Scientist: A tryptophan flanked by glutamates sits on a strand of our target, acylphosphatase. The binder is a nanobody, and both chains are numbered sequentially.

Target: MNDIRVHLIVSGRVQGVFFRHNTMKKAVELGLKGWVMNLPDGNVEAVFEGIPQRVHEMIRWCHMGPTFADVKNVQEEWEEPTGEFSSFDLRYK

Starting nanobody: EVQLLESGGGEVQPGGSLRLSCAASGFTGTTVYMSWYRQAPGKQREWVSIITSSGSTYYAESVKGRFTISRDNAKNTLYLQMSSLRAEDTAVYYCARLVRQIVGGGPRYKKYWGQGTLVTVKP

Predicted starting complex, target first:
């Protein structure tokens, strides 16, 4: 399997601007699996797993964010792809 | 000591070709993928291409059909053949390698970067 997996922390004005919902829409469009959630510190956390081109396209999108977001930083942590995800989910904890 | 050393950059006319090389040494662990990125002045570093350990290749849309990534495992060297170059391709090109290492607590991933090689496509 040629999938890769990235764990992102997105910081800036990124909560309360539909970031999670738009992330899910884009990830589904790209065929990616994983999840996105809001963190208590105001950041957004996400995991994306899929083929390298689509994961990198998703990272590029996260630097832009939806219209009302103001993304200041996208921190990447690369992880072992596990194949554990069957969908892309909104996560709440 | 881990090193990635790019070479092959230079000046070229629009429509021209260049071949970049990236020699690697000192790596332990398993290479997950090798890749090229580029950074134009005043812009964010952007992904260009990846070759995985199985040999699958992927490209950013802006370079598809013009650039070819390849490797020579015996020489531990990554290549980027660039053709049909345009002014927008002017950038410092970096090679990178994502490596998985098994340490006491399980697998760890680290991305290593080269120092870059400048490609200038004359206007």
């Amino acid at each position: 399997m040629n999938d890769i997996r990235v764990h992102l922390i997105v910081s800036g004005r990124v909560q309360g601007v539909f970031f999670r919902h738009n992330t899910m829409k884009k990830a589904v469009e790209l065929g990616l699996k994983g999840w996105v959630m809001n963190l208590p510190d105001g950041n957004v956390e996400a995991v994306f797993e899929g083929i390298p081109q689509r994961v990198h396209e998703m990272i590029r999108w996260c630097h832009m964010g939806p219209t009302f977001a103001d993304v200041k930083n996208v921190q990447e942590e690369w992880e072992e792809p596990t194949g554990e995800f069957s969908s892309f989910d909104l996560r709440y904890k | 000591e881990v090193q990635l050393l790019e070479s092959g950059g230079g000046e070229v006319q629009p429509g021209g070709s260049l071949r970049l090389s990236c020699a690697a040494s000192g790596f332990t662990g398993t290479t997950v993928y090798m890749s090229w990125y580029r950074q134009a002045p005043g812009k964010q570093r952007e992904w260009v291409s990846i070759i995985t350990s199985s040999g699958s290749t992927y490209y950013a849309e802006s370079v598809k059909g013009r650039f070819t990534i390849s490797r020579d495992n015996a020489k531990n060297t990554l290549y980027l053949q660039m053709s049909s170059l345009r002014a927008e391709d002017t950038a410092v090109y970096y090679c990178a390698r994502l490596v998985r290492q098994i340490v006491g607590g399980g697998p760890r991933y680290k991305k290593y970067w080269g120092q870059g090689t400048l490609v200038t496509v004359k206007p």

Colleague: All structures and binding effects here are computed, not measured. Each mutant is compared with the running best, initially the starting design, which has no reliable placement on the target.

Scientist: What do the binder mutations Y33M, L98M and Y109N do?

Colleague: They give a predicted loss. Aromatic rings leave CDR1 and CDR3, and a CDR3 leucine becomes a more flexible methionine. Neither design docks convincingly, so contacts cannot explain the result.

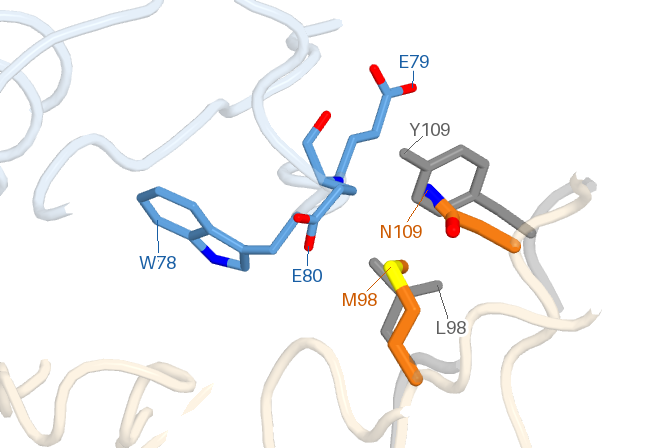
Y109N and L98M near target W78, E79 and E80, with the old binder laid onto the new pose; old side chains are gray, new ones orange and target residues blue. Only one of the repeated predictions is pictured each time, with dashes for its possible hydrogen bonds; a bond that most other predictions lack is treated as absent in the text.

Scientist: How about Y58Q in CDR2, with Y109F and K111R in CDR3?

Colleague: That is also a predicted loss. Position 58 trades its ring for an amide, while 109 stays aromatic and 111 stays positive. Where the binder sits remains uncertain.

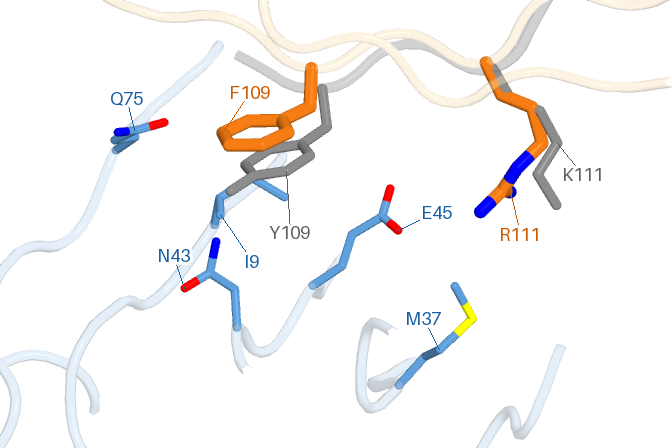
Y109F and K111R near target M37, N43 and E45, with the old binder laid onto the new pose.

Scientist: And S54V with Y58F, both in CDR2?

Colleague: The prediction is essentially unchanged, so the start remains the running best. Both positions shed a hydroxyl. Binder F58 now rests against target Q53, and V54 grazes target N2, but these contacts bring no clear advantage.

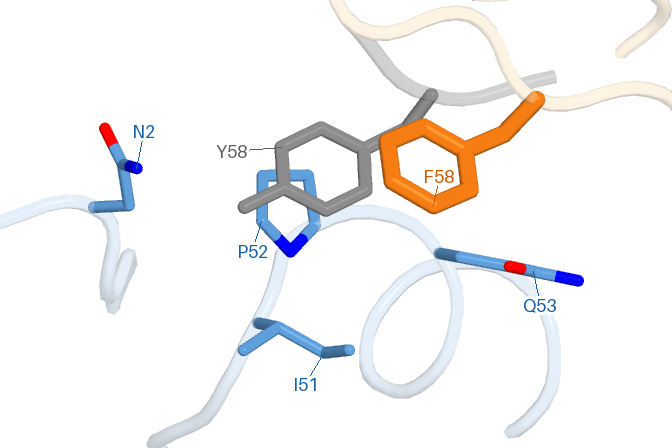
Y58F beside target N2, I51, P52 and Q53.

Scientist: What happens with I102P and K111F in CDR3?

Colleague: A loss is predicted. Proline restricts the loop's backbone and phenylalanine removes a positive charge. Either could matter, but there is no dependable structure to tell them apart.

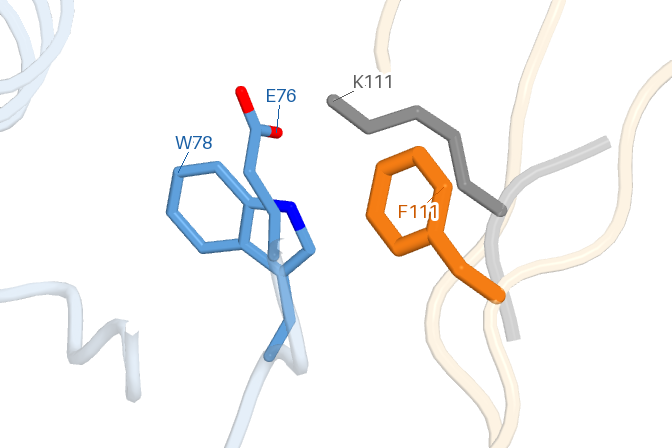
K111F beside target E76 and W78.

Scientist: Suppose G106R accompanies I102P and K111F?

Colleague: It is still a predicted loss against the start. Arginine restores the net charge elsewhere in CDR3, yet the binding geometry stays unresolved.

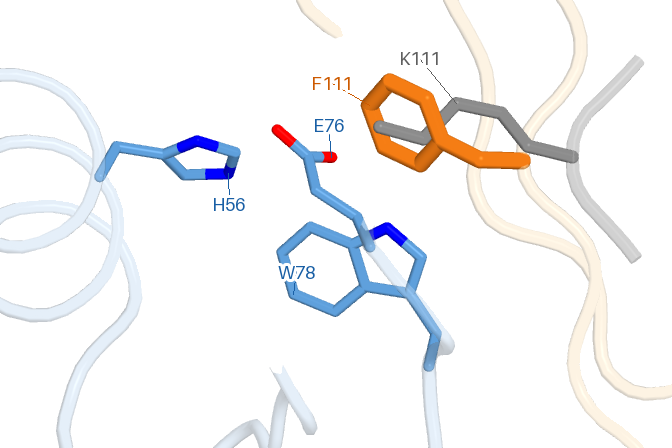
K111F beside target H56, E76 and W78.

Scientist: What of S56Y, L98F and Y109R?

Colleague: This mutant shows a predicted loss. It adds bulky rings in CDR2 and CDR3 and swaps a CDR3 tyrosine for a charged side chain. Without a trustworthy placement, the cause is unclear.

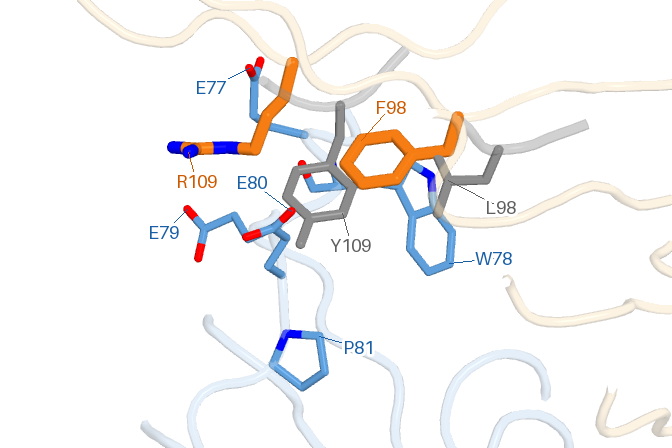
Y109R and L98F near target W78, E79 and E80.

Scientist: How do Y58L, Y59F and L98V fare?

Colleague: They bring a predicted loss. Neighbouring CDR2 tyrosines become more hydrophobic residues, and the CDR3 leucine shortens. No well-defined interface emerges.

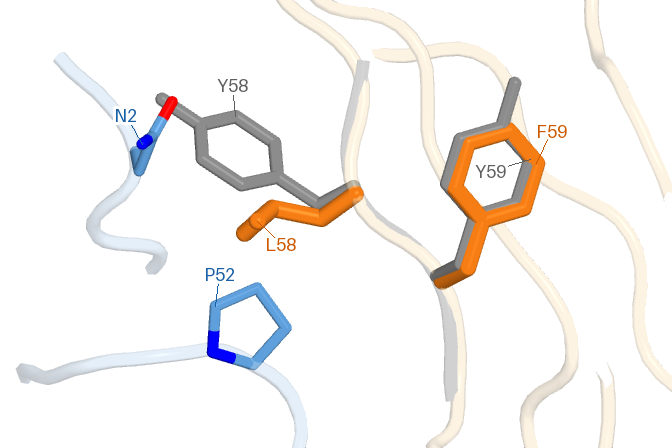
Y58L and Y59F near target N2 and P52, with the old binder laid onto the new pose.

Scientist: What about charges in CDR1, with Y33R and M34E?

Colleague: The pair gives a predicted loss. Position 34 usually points into a nanobody's core, so glutamate might disturb the fold. That is only an inference, since the complex is too uncertain to read.

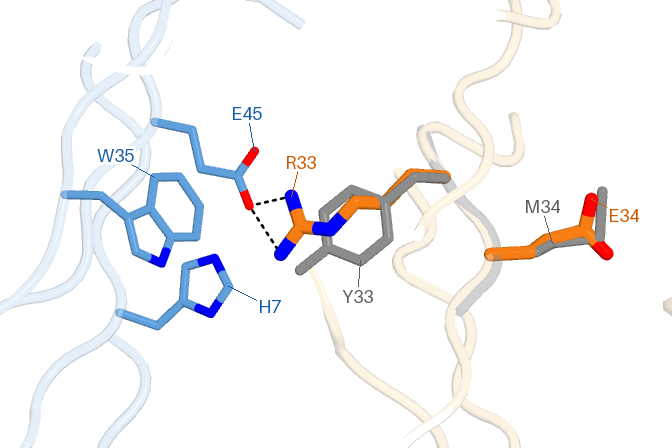
Y33R and M34E near target H7, W35 and E45, with the old binder laid onto the new pose.

Scientist: And Y33F, P107A and K111E?

Colleague: Again the prediction is a loss. CDR1 keeps a ring at 33, while CDR3 loses a rigid proline and has a charge reversed. No contacts are reliable enough to explain it.

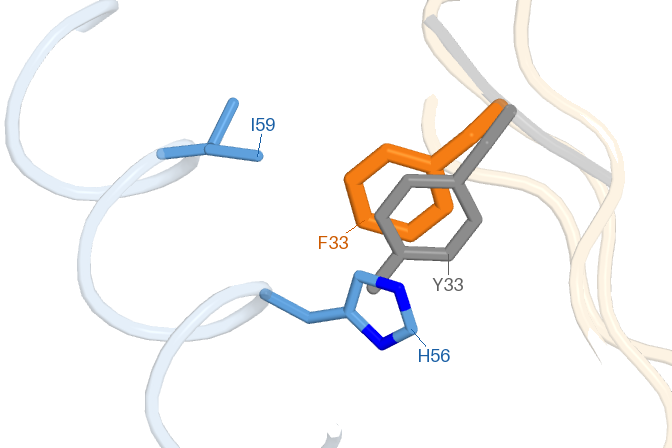
Y33F near target H56 and I59, with the old binder laid onto the new pose.

Scientist: What does I50T do together with R100Y?

Colleague: It produces a predicted loss. A hydrophobic CDR2 side chain becomes smaller and polar, and CDR3 exchanges a positive charge for a ring. The binder still has no settled position.

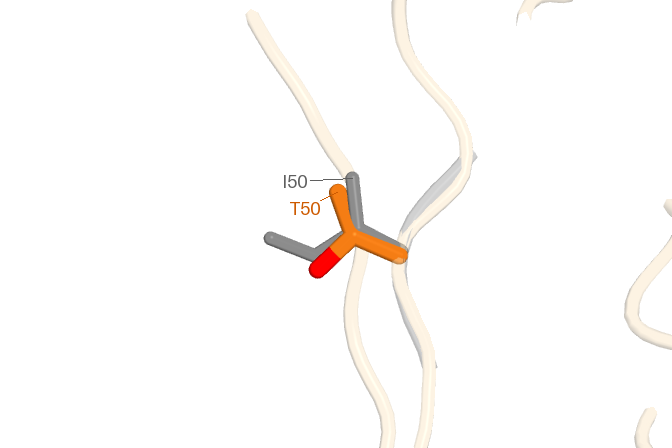
I50T, with the old binder laid onto the new pose and no target residue close enough to draw.

Scientist: How about S56Y with Y109F?

Colleague: Together they give a predicted loss. CDR2 gains bulk and CDR3 loses a hydroxyl, but the docking is too doubtful to show which matters.

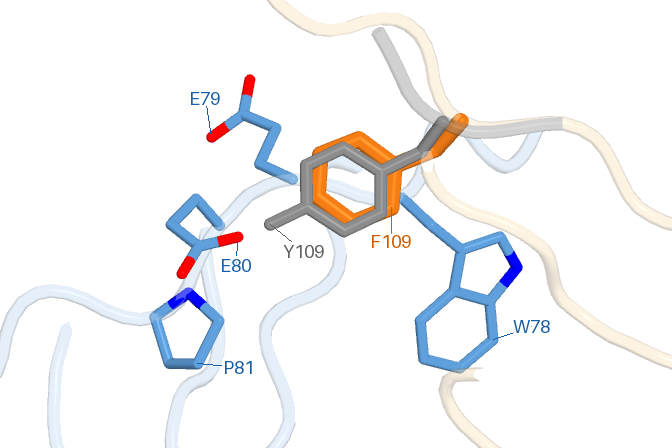
Y109F beside target W78, E79, E80 and P81.

Scientist: And Y33G with T52S?

Colleague: A predicted loss follows. Glycine removes the CDR1 side chain entirely, and serine trims a methyl group from CDR2. Making these residues smaller yields no credible interface.

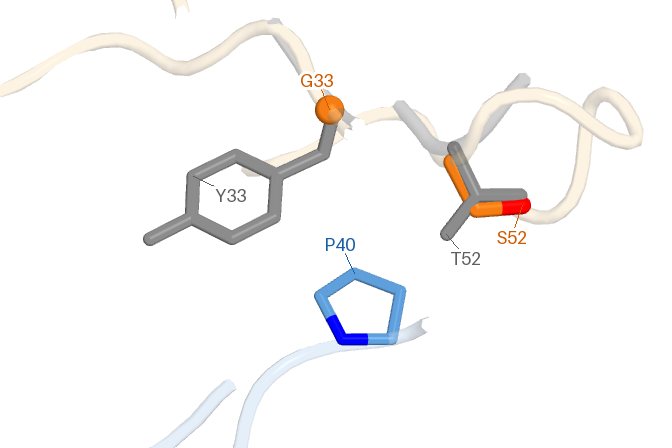
Y33G and T52S near target P40, with the old binder laid onto the new pose.

Scientist: What about Y33L with Y58S?

Colleague: That gives a large predicted gain, and this mutant becomes the running best. The previously uncertain binder now has a defined position. Its L33 lies against H56 on a target helix, and its S58 touches and hydrogen-bonds to target Q53. Leucine may fit beside the histidine better than a bulky tyrosine, while serine's hydroxyl suits the glutamine amide. The mutations arrive together, so neither earns the credit alone.

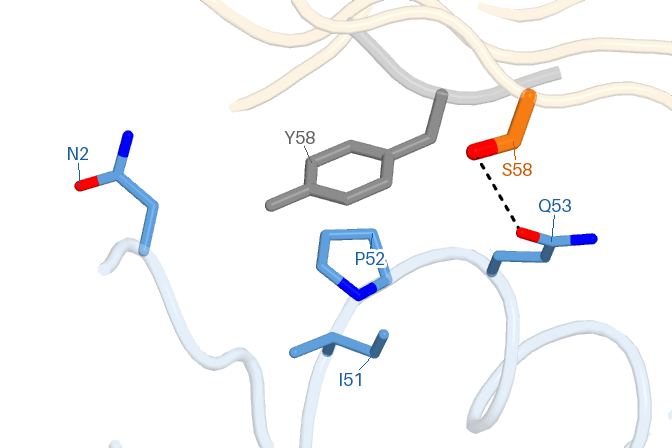
Y58S beside target N2, I51, P52 and Q53.

Scientist: From that design, what do S58R, L98F and I102P do?

Colleague: They cause a large predicted loss, and the placement becomes unreliable. Binder S58 had the hydrogen bond to target Q53, and L98 sat against target W78, so larger replacements may crowd those spots. Binder I102 had no lasting contact, although proline could reshape CDR3.

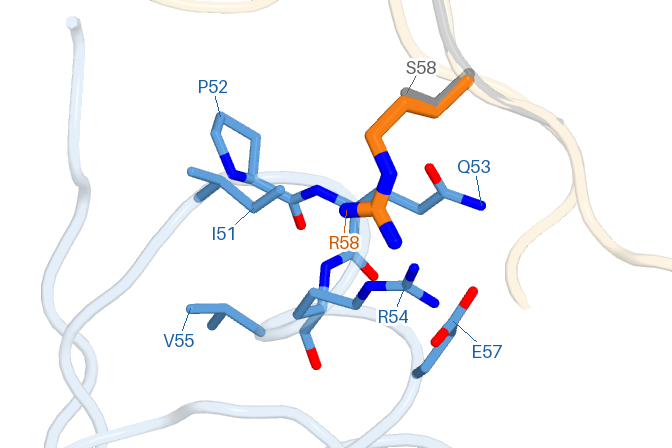
S58R near target P52, Q53 and E57, with the mutant laid onto the earlier design's pose.

Scientist: And Y59R, R100F and Y109R?

Colleague: The predicted loss is large, with no dependable docking left. In the running best, binder R100 forms a salt bridge with target E80. Binder Y109 lies along target W78, E79 and E80 and hydrogen-bonds to E80, while Y59 makes no persistent contact. Losing the CDR3 interactions plausibly hurts, and an arginine at 109 does not appear to compensate, despite the nearby acids.

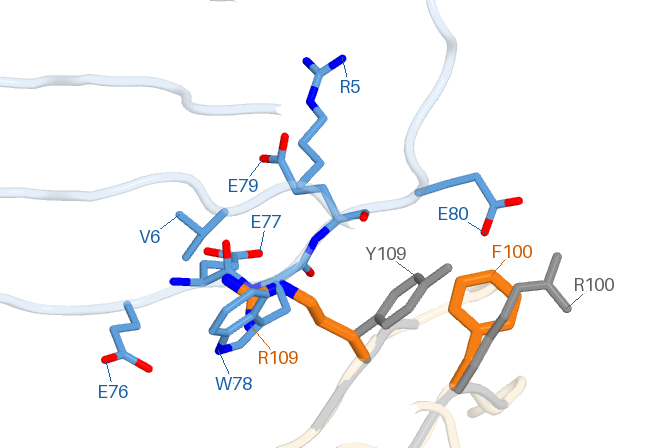
Y109R and R100F near target W78, E79 and E80, with the mutant laid onto the earlier design's pose.

Scientist: How do T30I, L33R and K111F turn out?

Colleague: They too give a large predicted loss, and the interface is no longer well defined. Arginine puts a charge where binder L33 met target H56, and phenylalanine cannot keep the salt bridge from binder K111 to target E76. Both look likelier causes than the change at T30 in CDR1, which had no stable contact.

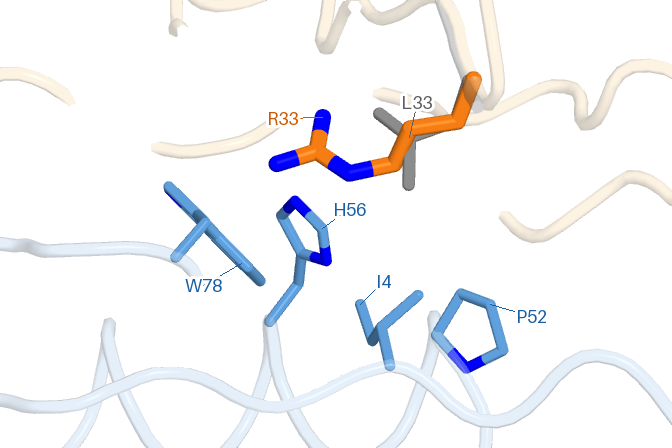
L33R near target I4, H56 and W78, with the mutant laid onto the earlier design's pose.

Scientist: What happens with L33M, S58Y and G106R?

Colleague: There is a predicted gain, and all three carry forward into the running best. Where binder L33 touched target H56, M33 also reaches I4 and W78, suggesting that its longer, flexible chain fills the space between helix and strands. The restored Y58 gives up serine's hydrogen bond but lies against target P52 and Q53, and the backbone of binder Y59 gains a hydrogen bond to Q53. Binder R106 has no consistent contact, so its contribution is unknown. Methionine at 33 also appeared in the losing first mutant, but there L98 and Y109 were replaced too.

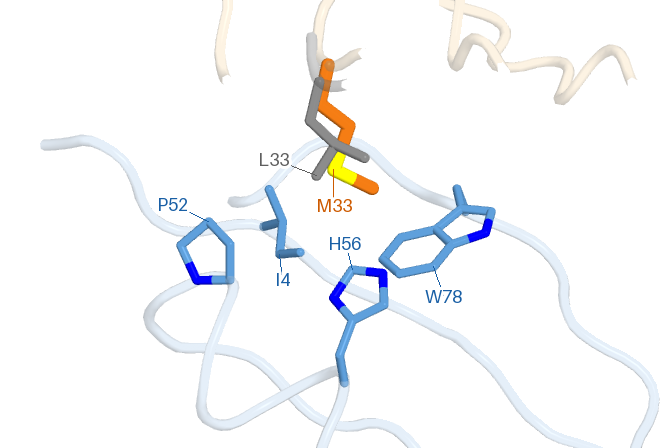
L33M among target I4, P52, H56 and W78.

Scientist: What about Q101Y and K111Y in CDR3?

Colleague: The result is a large predicted loss. Binder Y111 hydrogen-bonds to target H56 and leans on W78, but the lysine's salt bridge to target E76 is gone, as is the bond from the binder's Y59 backbone to target Q53. Position 101 has no regular contact before or after. The new interactions apparently do not repay the lost ones.

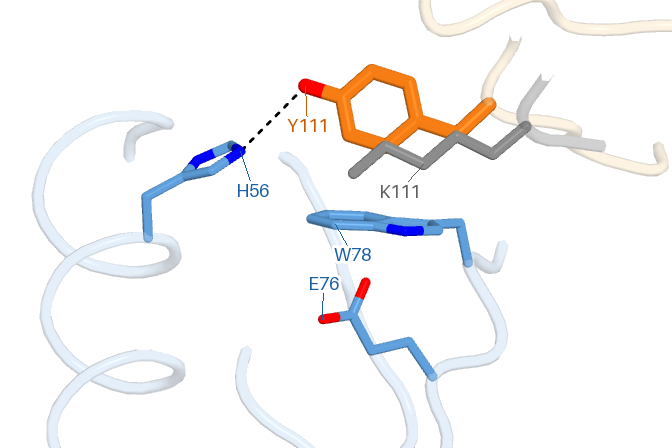
K111Y beside target H56, E76 and W78.

Scientist: And Y58T with Y59L in CDR2?

Colleague: They give a predicted loss. Binder T58 still meets target Q53 but no longer reaches P52, and the backbone hydrogen bond from 59 to Q53 disappears. Binder T52 picks up contact with target P52, seemingly too little to compensate. Leucine has the same backbone groups as tyrosine, so the missing bond suggests a local shift.

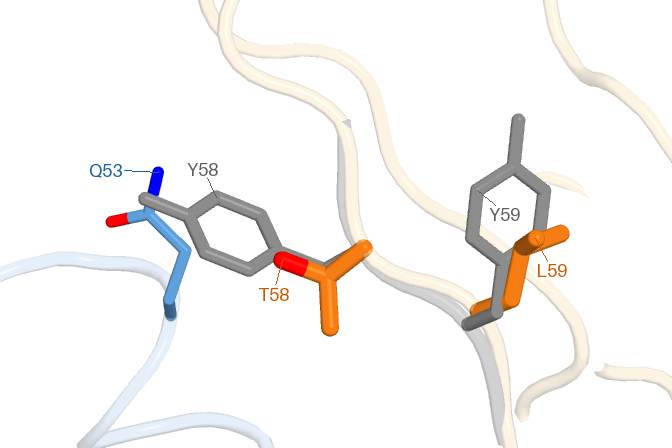
Y58T and Y59L near target Q53, with the old binder laid onto the new pose.

Scientist: Which design ranks best overall?

Colleague: The one produced by L33M, S58Y and G106R. It differs from the start only by Y33M and G106R, and shows a large predicted gain over it, with moderate confidence in the modelled interface.

Its sequence is: EVQLLESGGGEVQPGGSLRLSCAASGFTGTTVMMSWYRQAPGKQREWVSIITSSGSTYYAESVKGRFTISRDNAKNTLYLQMSSLRAEDTAVYYCARLVRQIVGGRPRYKKYWGQGTLVTVKP

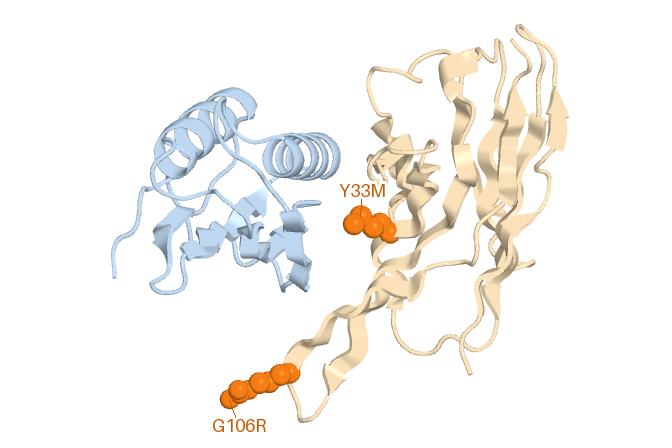
The whole final complex, with the target pale blue, the binder pale orange and the side chains that differ from the start as orange spheres.

Scientist: So what does this target want from a binder?

Colleague: At the centre, the predictions favor a flexible, nonpolar side chain at binder 33, with methionine spanning target I4, H56 and W78. Binder I50 and L98 add hydrophobic contact with H56 and W78, respectively.

Along the target's acidic stretch, they favor positive charges in particular places: binder K111 opposite E76 and R100 opposite E80. Binder Y109 supplies a broad ring against target W78 through E80 and a hydrogen bond to E80, which binder P107 also touches.

On the helix, they favor binder Y58 against target P52 and Q53, with the Y59 backbone placed to bond to Q53, although serine at 58 also appears in a predicted gain. The framework takes part too. Binder Y37 hydrogen-bonds to target H56 and Q44 to H63, E46 pairs with target R60, and W47 covers target Q53 and H56, though no mutant tests these.

The predictions argue against arginine at 33, removing the charges at 100 or 111, and replacing L98 or Y109. Every mutant combines mutations, so these preferences are inferences from the contacts and outcomes together.